# Editing a helical minibinder against a bacterial lipocalin-like protein

The surface this binder covers is a patch of strands and adjoining loops on a bacterial lipocalin-like domain-containing protein. Aromatic and aliphatic side chains lie there among polar ones, including an arginine and an aspartate on the loops. The binder is a 90-residue helical design that began with its first two helices against this patch.

Target sequence: MIDQLCTAHEADGAPLVPLRLEMAMKRRARHLAALAAVLSAGCSGAPRQELAPDAEALVGVWRVDLRPTPDAEPYYQEFIVEGVEGDTIRGTFYGTPIEHGRINTDWGQVRFAFTTADGSGPYNTSGVLSGTRVQGTTHSLGRRFLAVWSAERTP

Starting binder: PSEEVKKLLEELSGIWMESVDVVDGTPSSELFPAQIKLPVAGLKINGLEKAVESGEDVSEEFLRAMIAEAKPNHEKFVAQAKEVAEKAAQ

Here is the predicted structure of the unmutated complex.
Amino acid sequence: MIDQLCTAHEADGAPLVPLRLEMAMKRRARHLAALAAVLSAGCSGAPRQELAPDAEALVGVWRVDLRPTPDAEPYYQEFIVEGVEGDTIRGTFYGTPIEHGRINTDWGQVRFAFTTADGSGPYNTSGVLSGTRVQGTTHSLGRRFLAVWSAERTP
Amino acid sequence: PSEEVKKLLEELSGIWMESVDVVDGTPSSELFPAQIKLPVAGLKINGLEKAVESGEDVSEEFLRAMIAEAKPNHEKFVAQAKEVAEKAAQ
């Protein structure tokens, strides 16, 4: 069977997001929740969950628009975040497993980075979740270019 | 993995690398769209290579379809690179 990660997302019914029992694996996220609870206890107003950065918001399937310029036609590809554990992320980017996935929420937004590679060398990808969209870049080290992209969550 | 799957994957990877060599060998901002699209195919090929290494079945029909798409794309990259190189030489 061909790994579905090797083709563009077909827009058919996607499998369930693989977060089921992995919620128990998110015990490192309890440190972030505990820190938020401590900060909340010191504030004059009650803390609101919608105000805190939530790394779990990155989990899901994202439609990447890799158009070469702002005025070009869309060029859609897939970025899947399968899970977040502590400061790491797992998933696939353009049908290949990501490596060295890291996440940082200490600066008011969900920011992430990872590497991928092909026969031409490595790529460094980084991005930020801004509202319901991801804004990202992919820096080719072997071929020396910077791709700029955005992504929207698929339903 | 079957010997035919390995052969097809090597052929696909070879076509892709030739396209990379052509595009990267012709430095020009006009080739930027080609540059950023090549990683899409490259990462998909990498994903297939990892699937084969892990013992997953990979469809020969799918690989042949990818090769059939990659060949005309390569010809387009060659044509683009020649046009750009000729303009730069003027």

All complexes described here were modeled, and the binding outcomes are predictions drawn from them rather than measurements. Each variant was made from the running best and compared with it, and every edit was on the binder.

## The target's Arg143 and the middle of binder helix 2

The variant with tyrosine in place of Asp24 was built from the starting design, and it was predicted to be a far weaker binder. Asp24, on helix 1, had formed a salt bridge with the target's Arg143. With a bulky, neutral ring there, the binder could not be placed reliably on the target, which suggests that the charge pair helped anchor it.

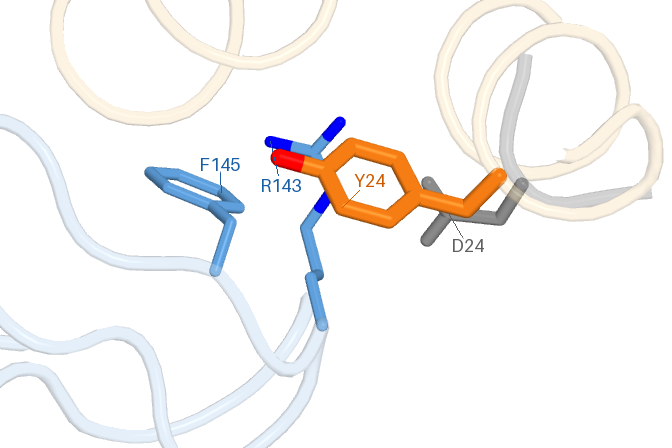
Tyrosine in place of Asp24, overlaid on the earlier pose, with the old side chain gray, the new one orange, and target Arg143 and Phe145 blue. Each close-up shows one of several predicted models, with close polar atoms joined by dashes; some don't hold up in repeat predictions, and the text doesn't count them.

Far weaker binding was computed for methionine in place of Gln35 together with tyrosine in place of Pro39. On helix 2, Gln35 had made a backbone hydrogen bond with target Arg143 and touched Phe145, while Pro39 lay against target Tyr123 and Phe145. No trustworthy pose emerged. Losing a polar group or crowding those rings could each have been responsible.

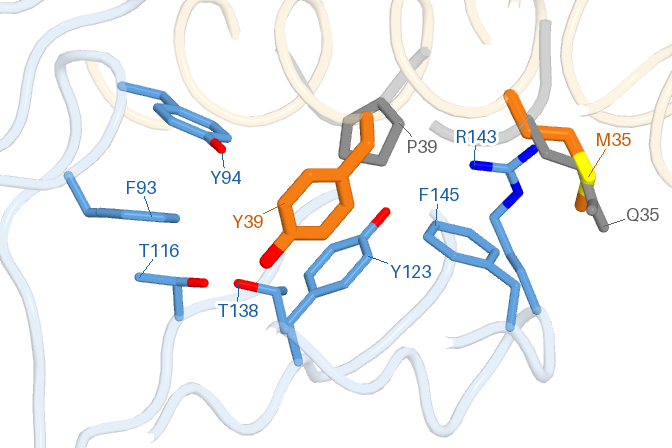
Methionine in place of Gln35 and tyrosine in place of Pro39, overlaid on the earlier pose near target Tyr123, Arg143 and Phe145.

Putting asparagine in place of Gly42 sharply decreased predicted affinity. This helix 2 glycine had only grazed the target's Asp118, yet the variant had no clear docking position. Glycine has no side chain, so its value here may have been the room it left for the target's loop.

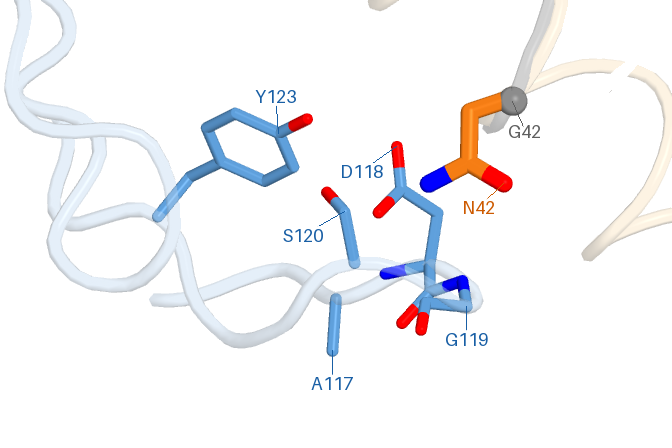
Asparagine in place of Gly42, set on the earlier pose beside target Asp118, Gly119 and Ser120.

## Around the target's Tyr75, Tyr94 and Arg143

The variant with isoleucine in place of Lys37 and leucine in place of Phe62 was the stronger binder in the prediction. Lys37 had rested on target Tyr75, which the isoleucine only brushed, and position 62 on helix 3 had no lasting target contact before or after.

Elsewhere, binder Ile36 gained target Tyr75, binder Leu43 reached target Phe93, and binder Lys44 formed a hydrogen bond with target Gln77. In exchange, the binder's Pro33 left Pro68, its Ile36 left Phe145, and its Gln35 lost the backbone bond with Arg143. Helix 2 may have settled differently, though neither edit can be credited alone. Both were carried forward in the new running best.

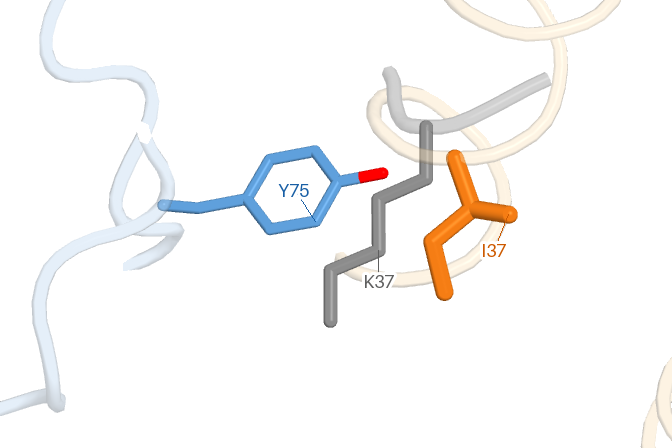
Isoleucine in place of Lys37, next to target Tyr75.

For isoleucine in place of Gly42 with valine in place of Leu43, computed binding was much weaker. Leu43 had nestled among the target's Phe93, Tyr94, Thr96, Thr116, Ala117 and Tyr123, and the variant could not be docked with confidence. Valine may have fallen short in that pocket, or isoleucine may have crowded target Asp118, as suspected for asparagine.

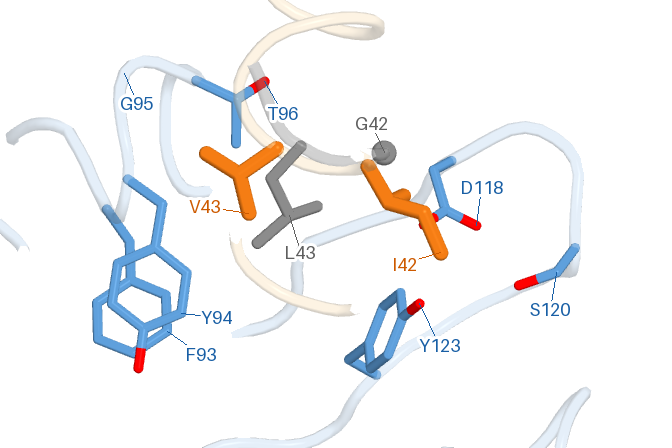
Isoleucine in place of Gly42 and valine in place of Leu43, overlaid on the earlier pose near target Tyr94, Asp118 and Tyr123.

Glycine in place of Asp24 greatly lowered the expected affinity. It removed the carboxylate that paired with target Arg143, and the binder's position became uncertain. Since both a large and a tiny neutral residue had now failed, lost charge was the likelier common cause, although glycine can also loosen a helix.

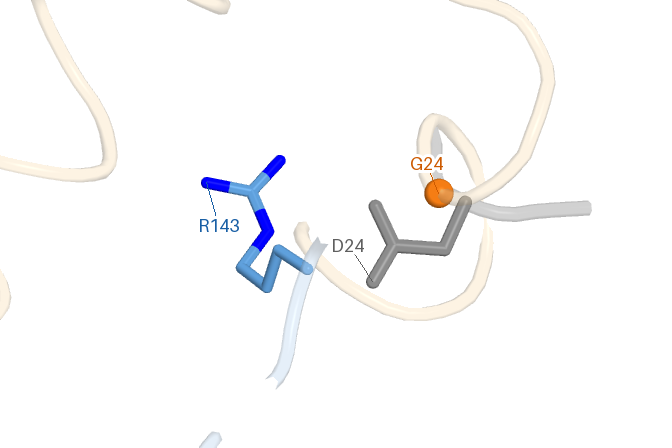
Glycine in place of Asp24, shown on the earlier pose with target Arg143.

## Along helix 2, from the target's Pro68 to Thr96

Built from the running best, the variant with leucine in place of Ile37 was predicted to bind far more weakly. Leucine actually sat more fully against target Tyr75. Binder Val40 also gained that ring, while binder Ile36 traded it for target Phe145. These small shifts do not explain so large a loss.

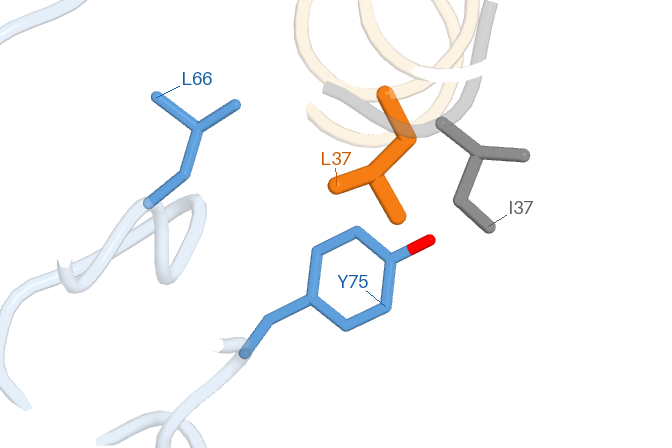
Leucine in place of Ile37, with target Leu66 and Tyr75.

Computed binding also fell steeply for lysine in place of Ile36. The isoleucine had lain against the target's Leu66, Pro68 and Tyr75, and the lysine variant found no convincing pose. That largely nonpolar patch probably offered nothing to repay the cost of stripping water from a charged amine.

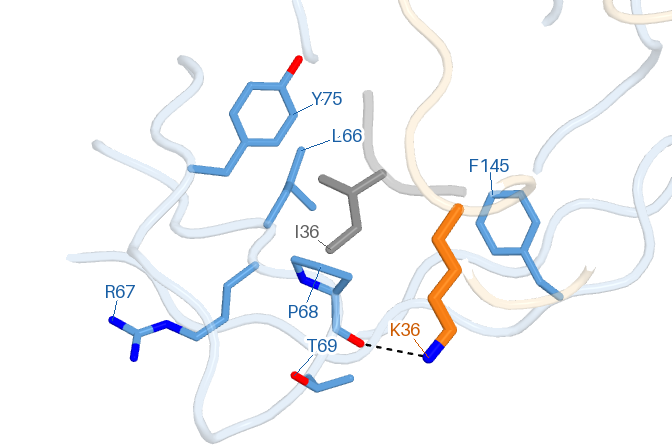
Lysine in place of Ile36, among target Leu66, Pro68, Tyr75 and Phe145.

Together, aspartate in place of Lys44 and alanine in place of Asn46 severely decreased modeled affinity. Lys44 had hydrogen-bonded to target Gln77, and Asn46 to target Thr96. The new complex was too uncertain to read. Aspartate is shorter than lysine and oppositely charged, and alanine's side chain cannot hydrogen-bond, so either edit could have contributed.

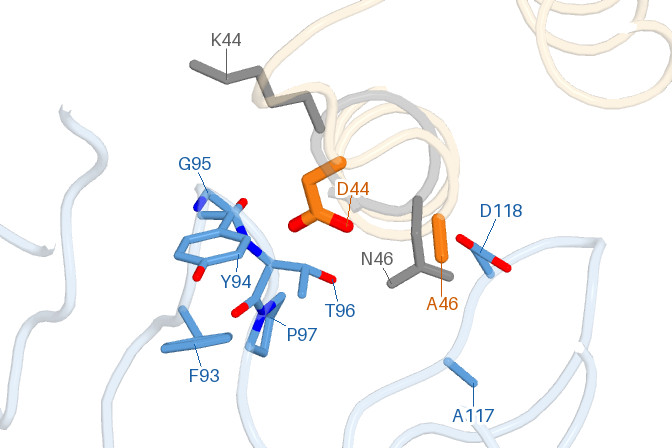
Aspartate in place of Lys44 and alanine in place of Asn46, laid on the earlier pose near target Tyr94, Gly95 and Thr96.

The variant with methionine in place of Phe32 was predicted to be the weaker binder. The phenyl ring had leaned on target Pro68, which methionine scarcely reached. Aromatic faces pair well with proline rings, and that loss apparently outweighed new contacts from binder Gln35, Ile36 and Ile37 to target Arg143, Ala147 and Tyr75, respectively.

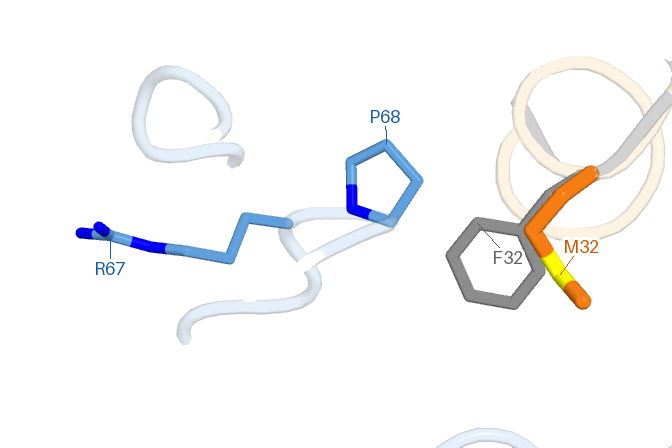
Methionine in place of Phe32, beside target Arg67 and Pro68.

## The target's Gln77 and the surface around Tyr123

Much weaker binding was computed for leucine in place of Gly42 with phenylalanine in place of Lys44. The edits added bulk beside target Asp118 and removed the amine that bonded to target Gln77, leaving no dependable pose. Every replacement of Gly42 had now fared badly, consistent with a shortage of space, though only asparagine was tested alone.

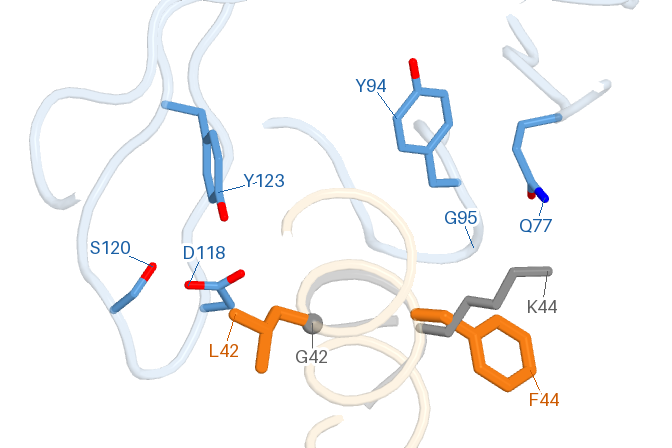
Leucine in place of Gly42 and phenylalanine in place of Lys44, overlaid on the earlier pose near target Gln77, Tyr94 and Asp118.

Glutamate in place of Asp24 plus alanine in place of Leu43 cut predicted affinity drastically. The binder's placement was unresolved. Glutamate kept the charge needed to pair with target Arg143 but lengthened the side chain, while alanine would leave the pocket by target Tyr94 and Tyr123 mostly empty. That cavity is a plausible cause, but the paired edits do not show whether glutamate was tolerated.

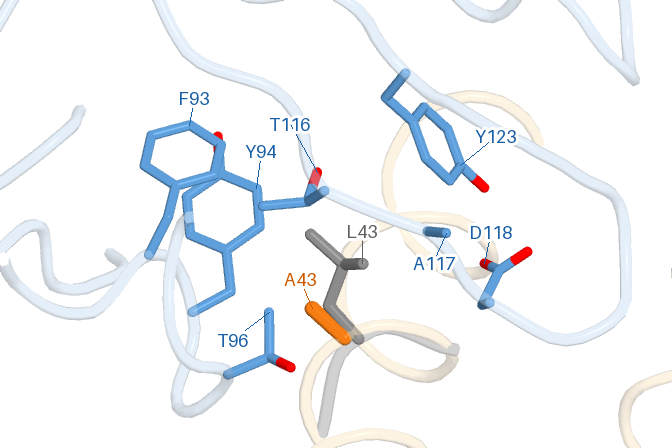
Alanine in place of Leu43, set on the earlier pose among target Tyr94, Thr96, Thr116 and Tyr123.

With methionine in place of Pro39, the next variant was modeled as the stronger binder. Methionine kept proline's contacts with target Tyr123 and Phe145 and extended to Leu66 and Thr138. Binder Phe32 gained target Phe145 and Leu146, and binder Pro33 returned to Pro68, although the binder's Ile36 lost Pro68 and its Leu43 lost Phe93.

A flexible, nonpolar chain probably filled space that proline left open, and it may also have eased the helix backbone. The earlier tyrosine might have been too broad and rigid, but it came with a second edit. Met39 was carried forward in the running best.

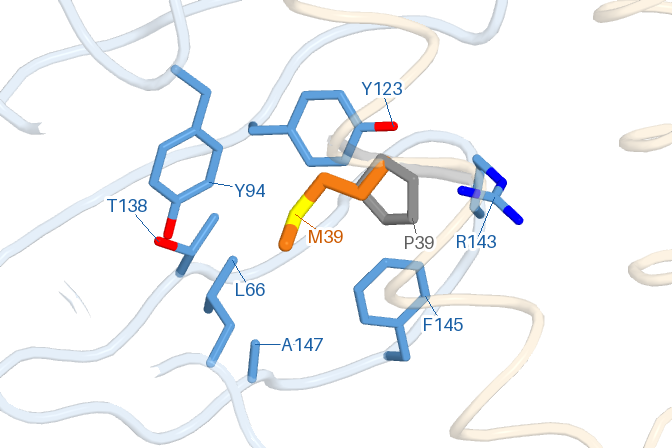
Methionine in place of Pro39, with target Leu66, Tyr123, Thr138 and Phe145.

## Polar contacts with the target's Arg143, Gln77 and Thr96

For tryptophan in place of Asp24 with leucine in place of Lys44, computed binding was far weaker. Asp24 had both lain against target Arg143 and paired with its charge, while Lys44 bonded to target Gln77. No reliable complex was obtained, plausibly because neither hydrophobic replacement could reproduce those polar interactions.

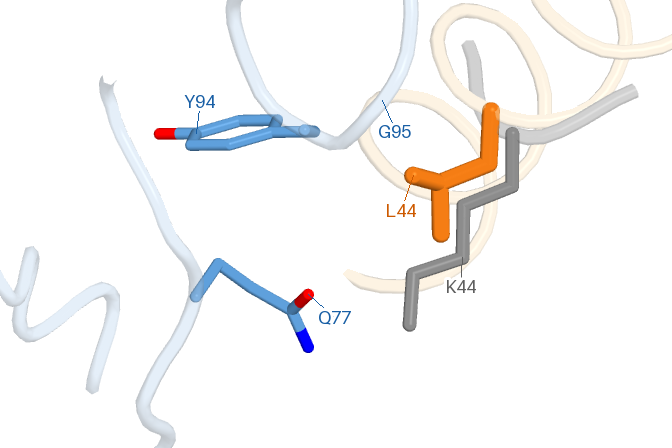
Leucine in place of Lys44, shown on the earlier pose with target Gln77, Tyr94 and Gly95.

Threonine in place of Asn46 left predicted affinity about the same. The hydrogen bond to target Thr96 gave way to glancing contact with Thr96, Ala117, Asp118 and Gly119. Meanwhile, binder Leu43 gained a backbone hydrogen bond with target Thr96, and binder Lys50 a salt bridge with target Glu99, which may have compensated. The edit was not kept.

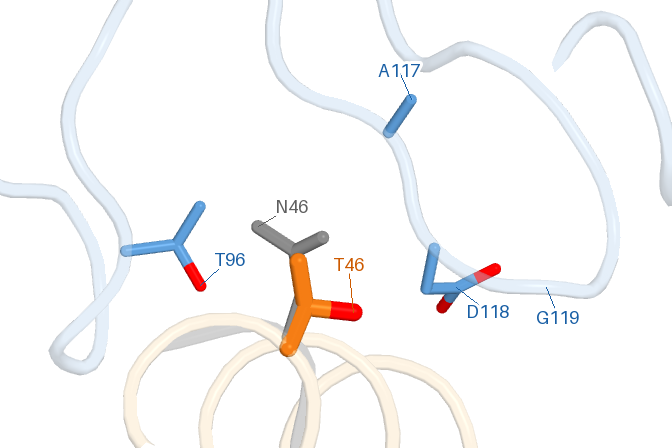
Threonine in place of Asn46, near target Thr96, Ala117, Asp118 and Gly119.

The variant with arginine in place of Asp24 and isoleucine in place of Asn46 was a much weaker binder by prediction. It had no well-defined pose. Arginine would set a positive charge against target Arg143, and isoleucine's side chain could not bond to target Thr96. Given the single edits at each site, position 24 was the likelier culprit.

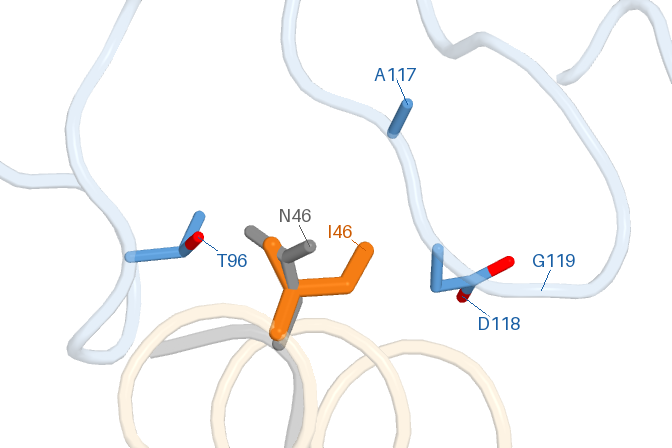
Isoleucine in place of Asn46, overlaid on the earlier pose near target Thr96 and Asp118.

## Nonpolar contacts at binder positions 36 and 43

Essentially unaltered binding was computed for methionine in place of Ile36. Methionine retained the target's Leu66, Tyr75 and Ala147 and added Pro68 and Phe145, while binder Phe32 lost target Leu146. Set beside the lysine result, this suggests that nonpolar character mattered more than exact shape. The running best kept Ile36.

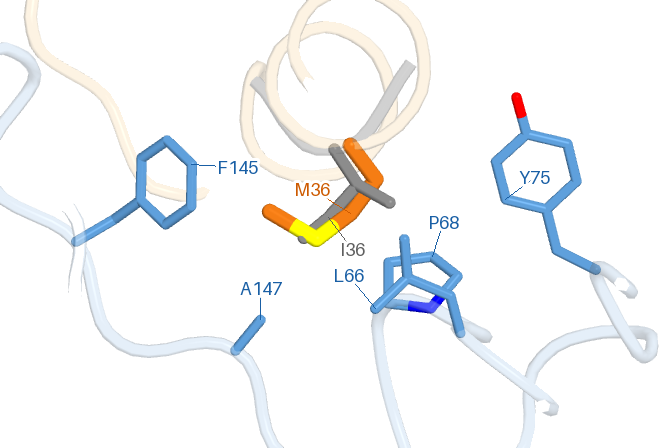
Methionine in place of Ile36, among target Leu66, Pro68, Tyr75, Phe145 and Ala147.

Phenylalanine in place of Leu43 did not appreciably alter expected affinity. The ring kept leucine's contacts with the target's Tyr94, Thr96, Thr116, Ala117 and Tyr123 and also reached Phe93 and Asp118. The pocket seemed to accept extra bulk without rewarding it, and Leu43 stayed.

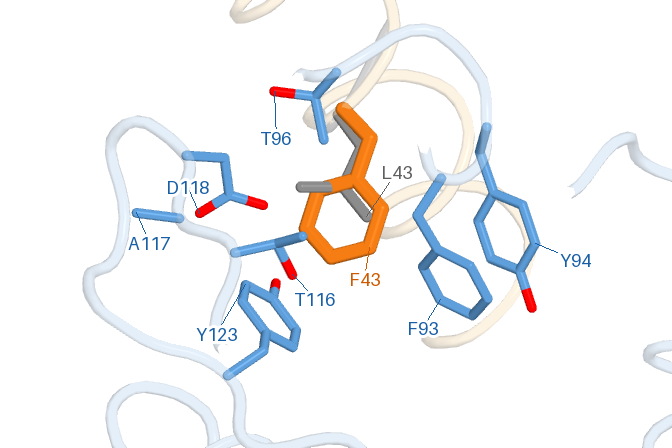
Phenylalanine in place of Leu43, with target Phe93, Tyr94, Asp118 and Tyr123.

## The interface as a whole

The best design overall carried isoleucine in place of Lys37, methionine in place of Pro39 and leucine in place of Phe62. It was predicted to bind far better than the starting design, and its interface was modeled with confidence.

Final binder: PSEEVKKLLEELSGIWMESVDVVDGTPSSELFPAQIILMVAGLKINGLEKAVESGEDVSEELLRAMIAEAKPNHEKFVAQAKEVAEKAAQ

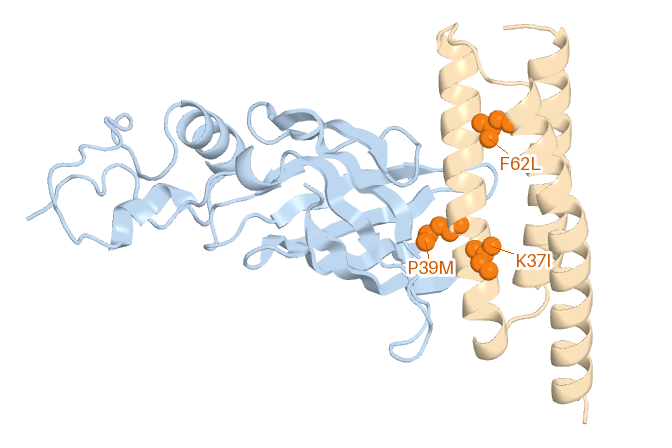
The final complex, with the target pale blue, the binder pale orange, and side chains that differ from the start as orange spheres.

The predictions favor a binder that presents a nonpolar face along helix 2. That means an aromatic ring at position 32 against target Pro68, isoleucine or methionine at 36, methionine at 39 against target Tyr123 and Phe145, and leucine or phenylalanine at 43. They also favor Ile37 with Leu62, which were introduced only as a pair.

Among the binder's polar residues, Asp24 opposite target Arg143 has the strongest support. Lys44 near target Gln77 looks worth keeping, although it was never edited alone, and position 46 accepts asparagine or threonine. The binder's Trp16 and Met17 cover the target loop around Gly119 but went untested.

The predictions argue against removing the negative charge at 24, adding a side chain at 42, or using methionine at 32, lysine at 36 or leucine at 37. Shrinking Leu43 is also suspect, on the evidence of paired edits. Extra contact alone is a poor guide, since broader contact at 36 and 43 brought no predicted gain.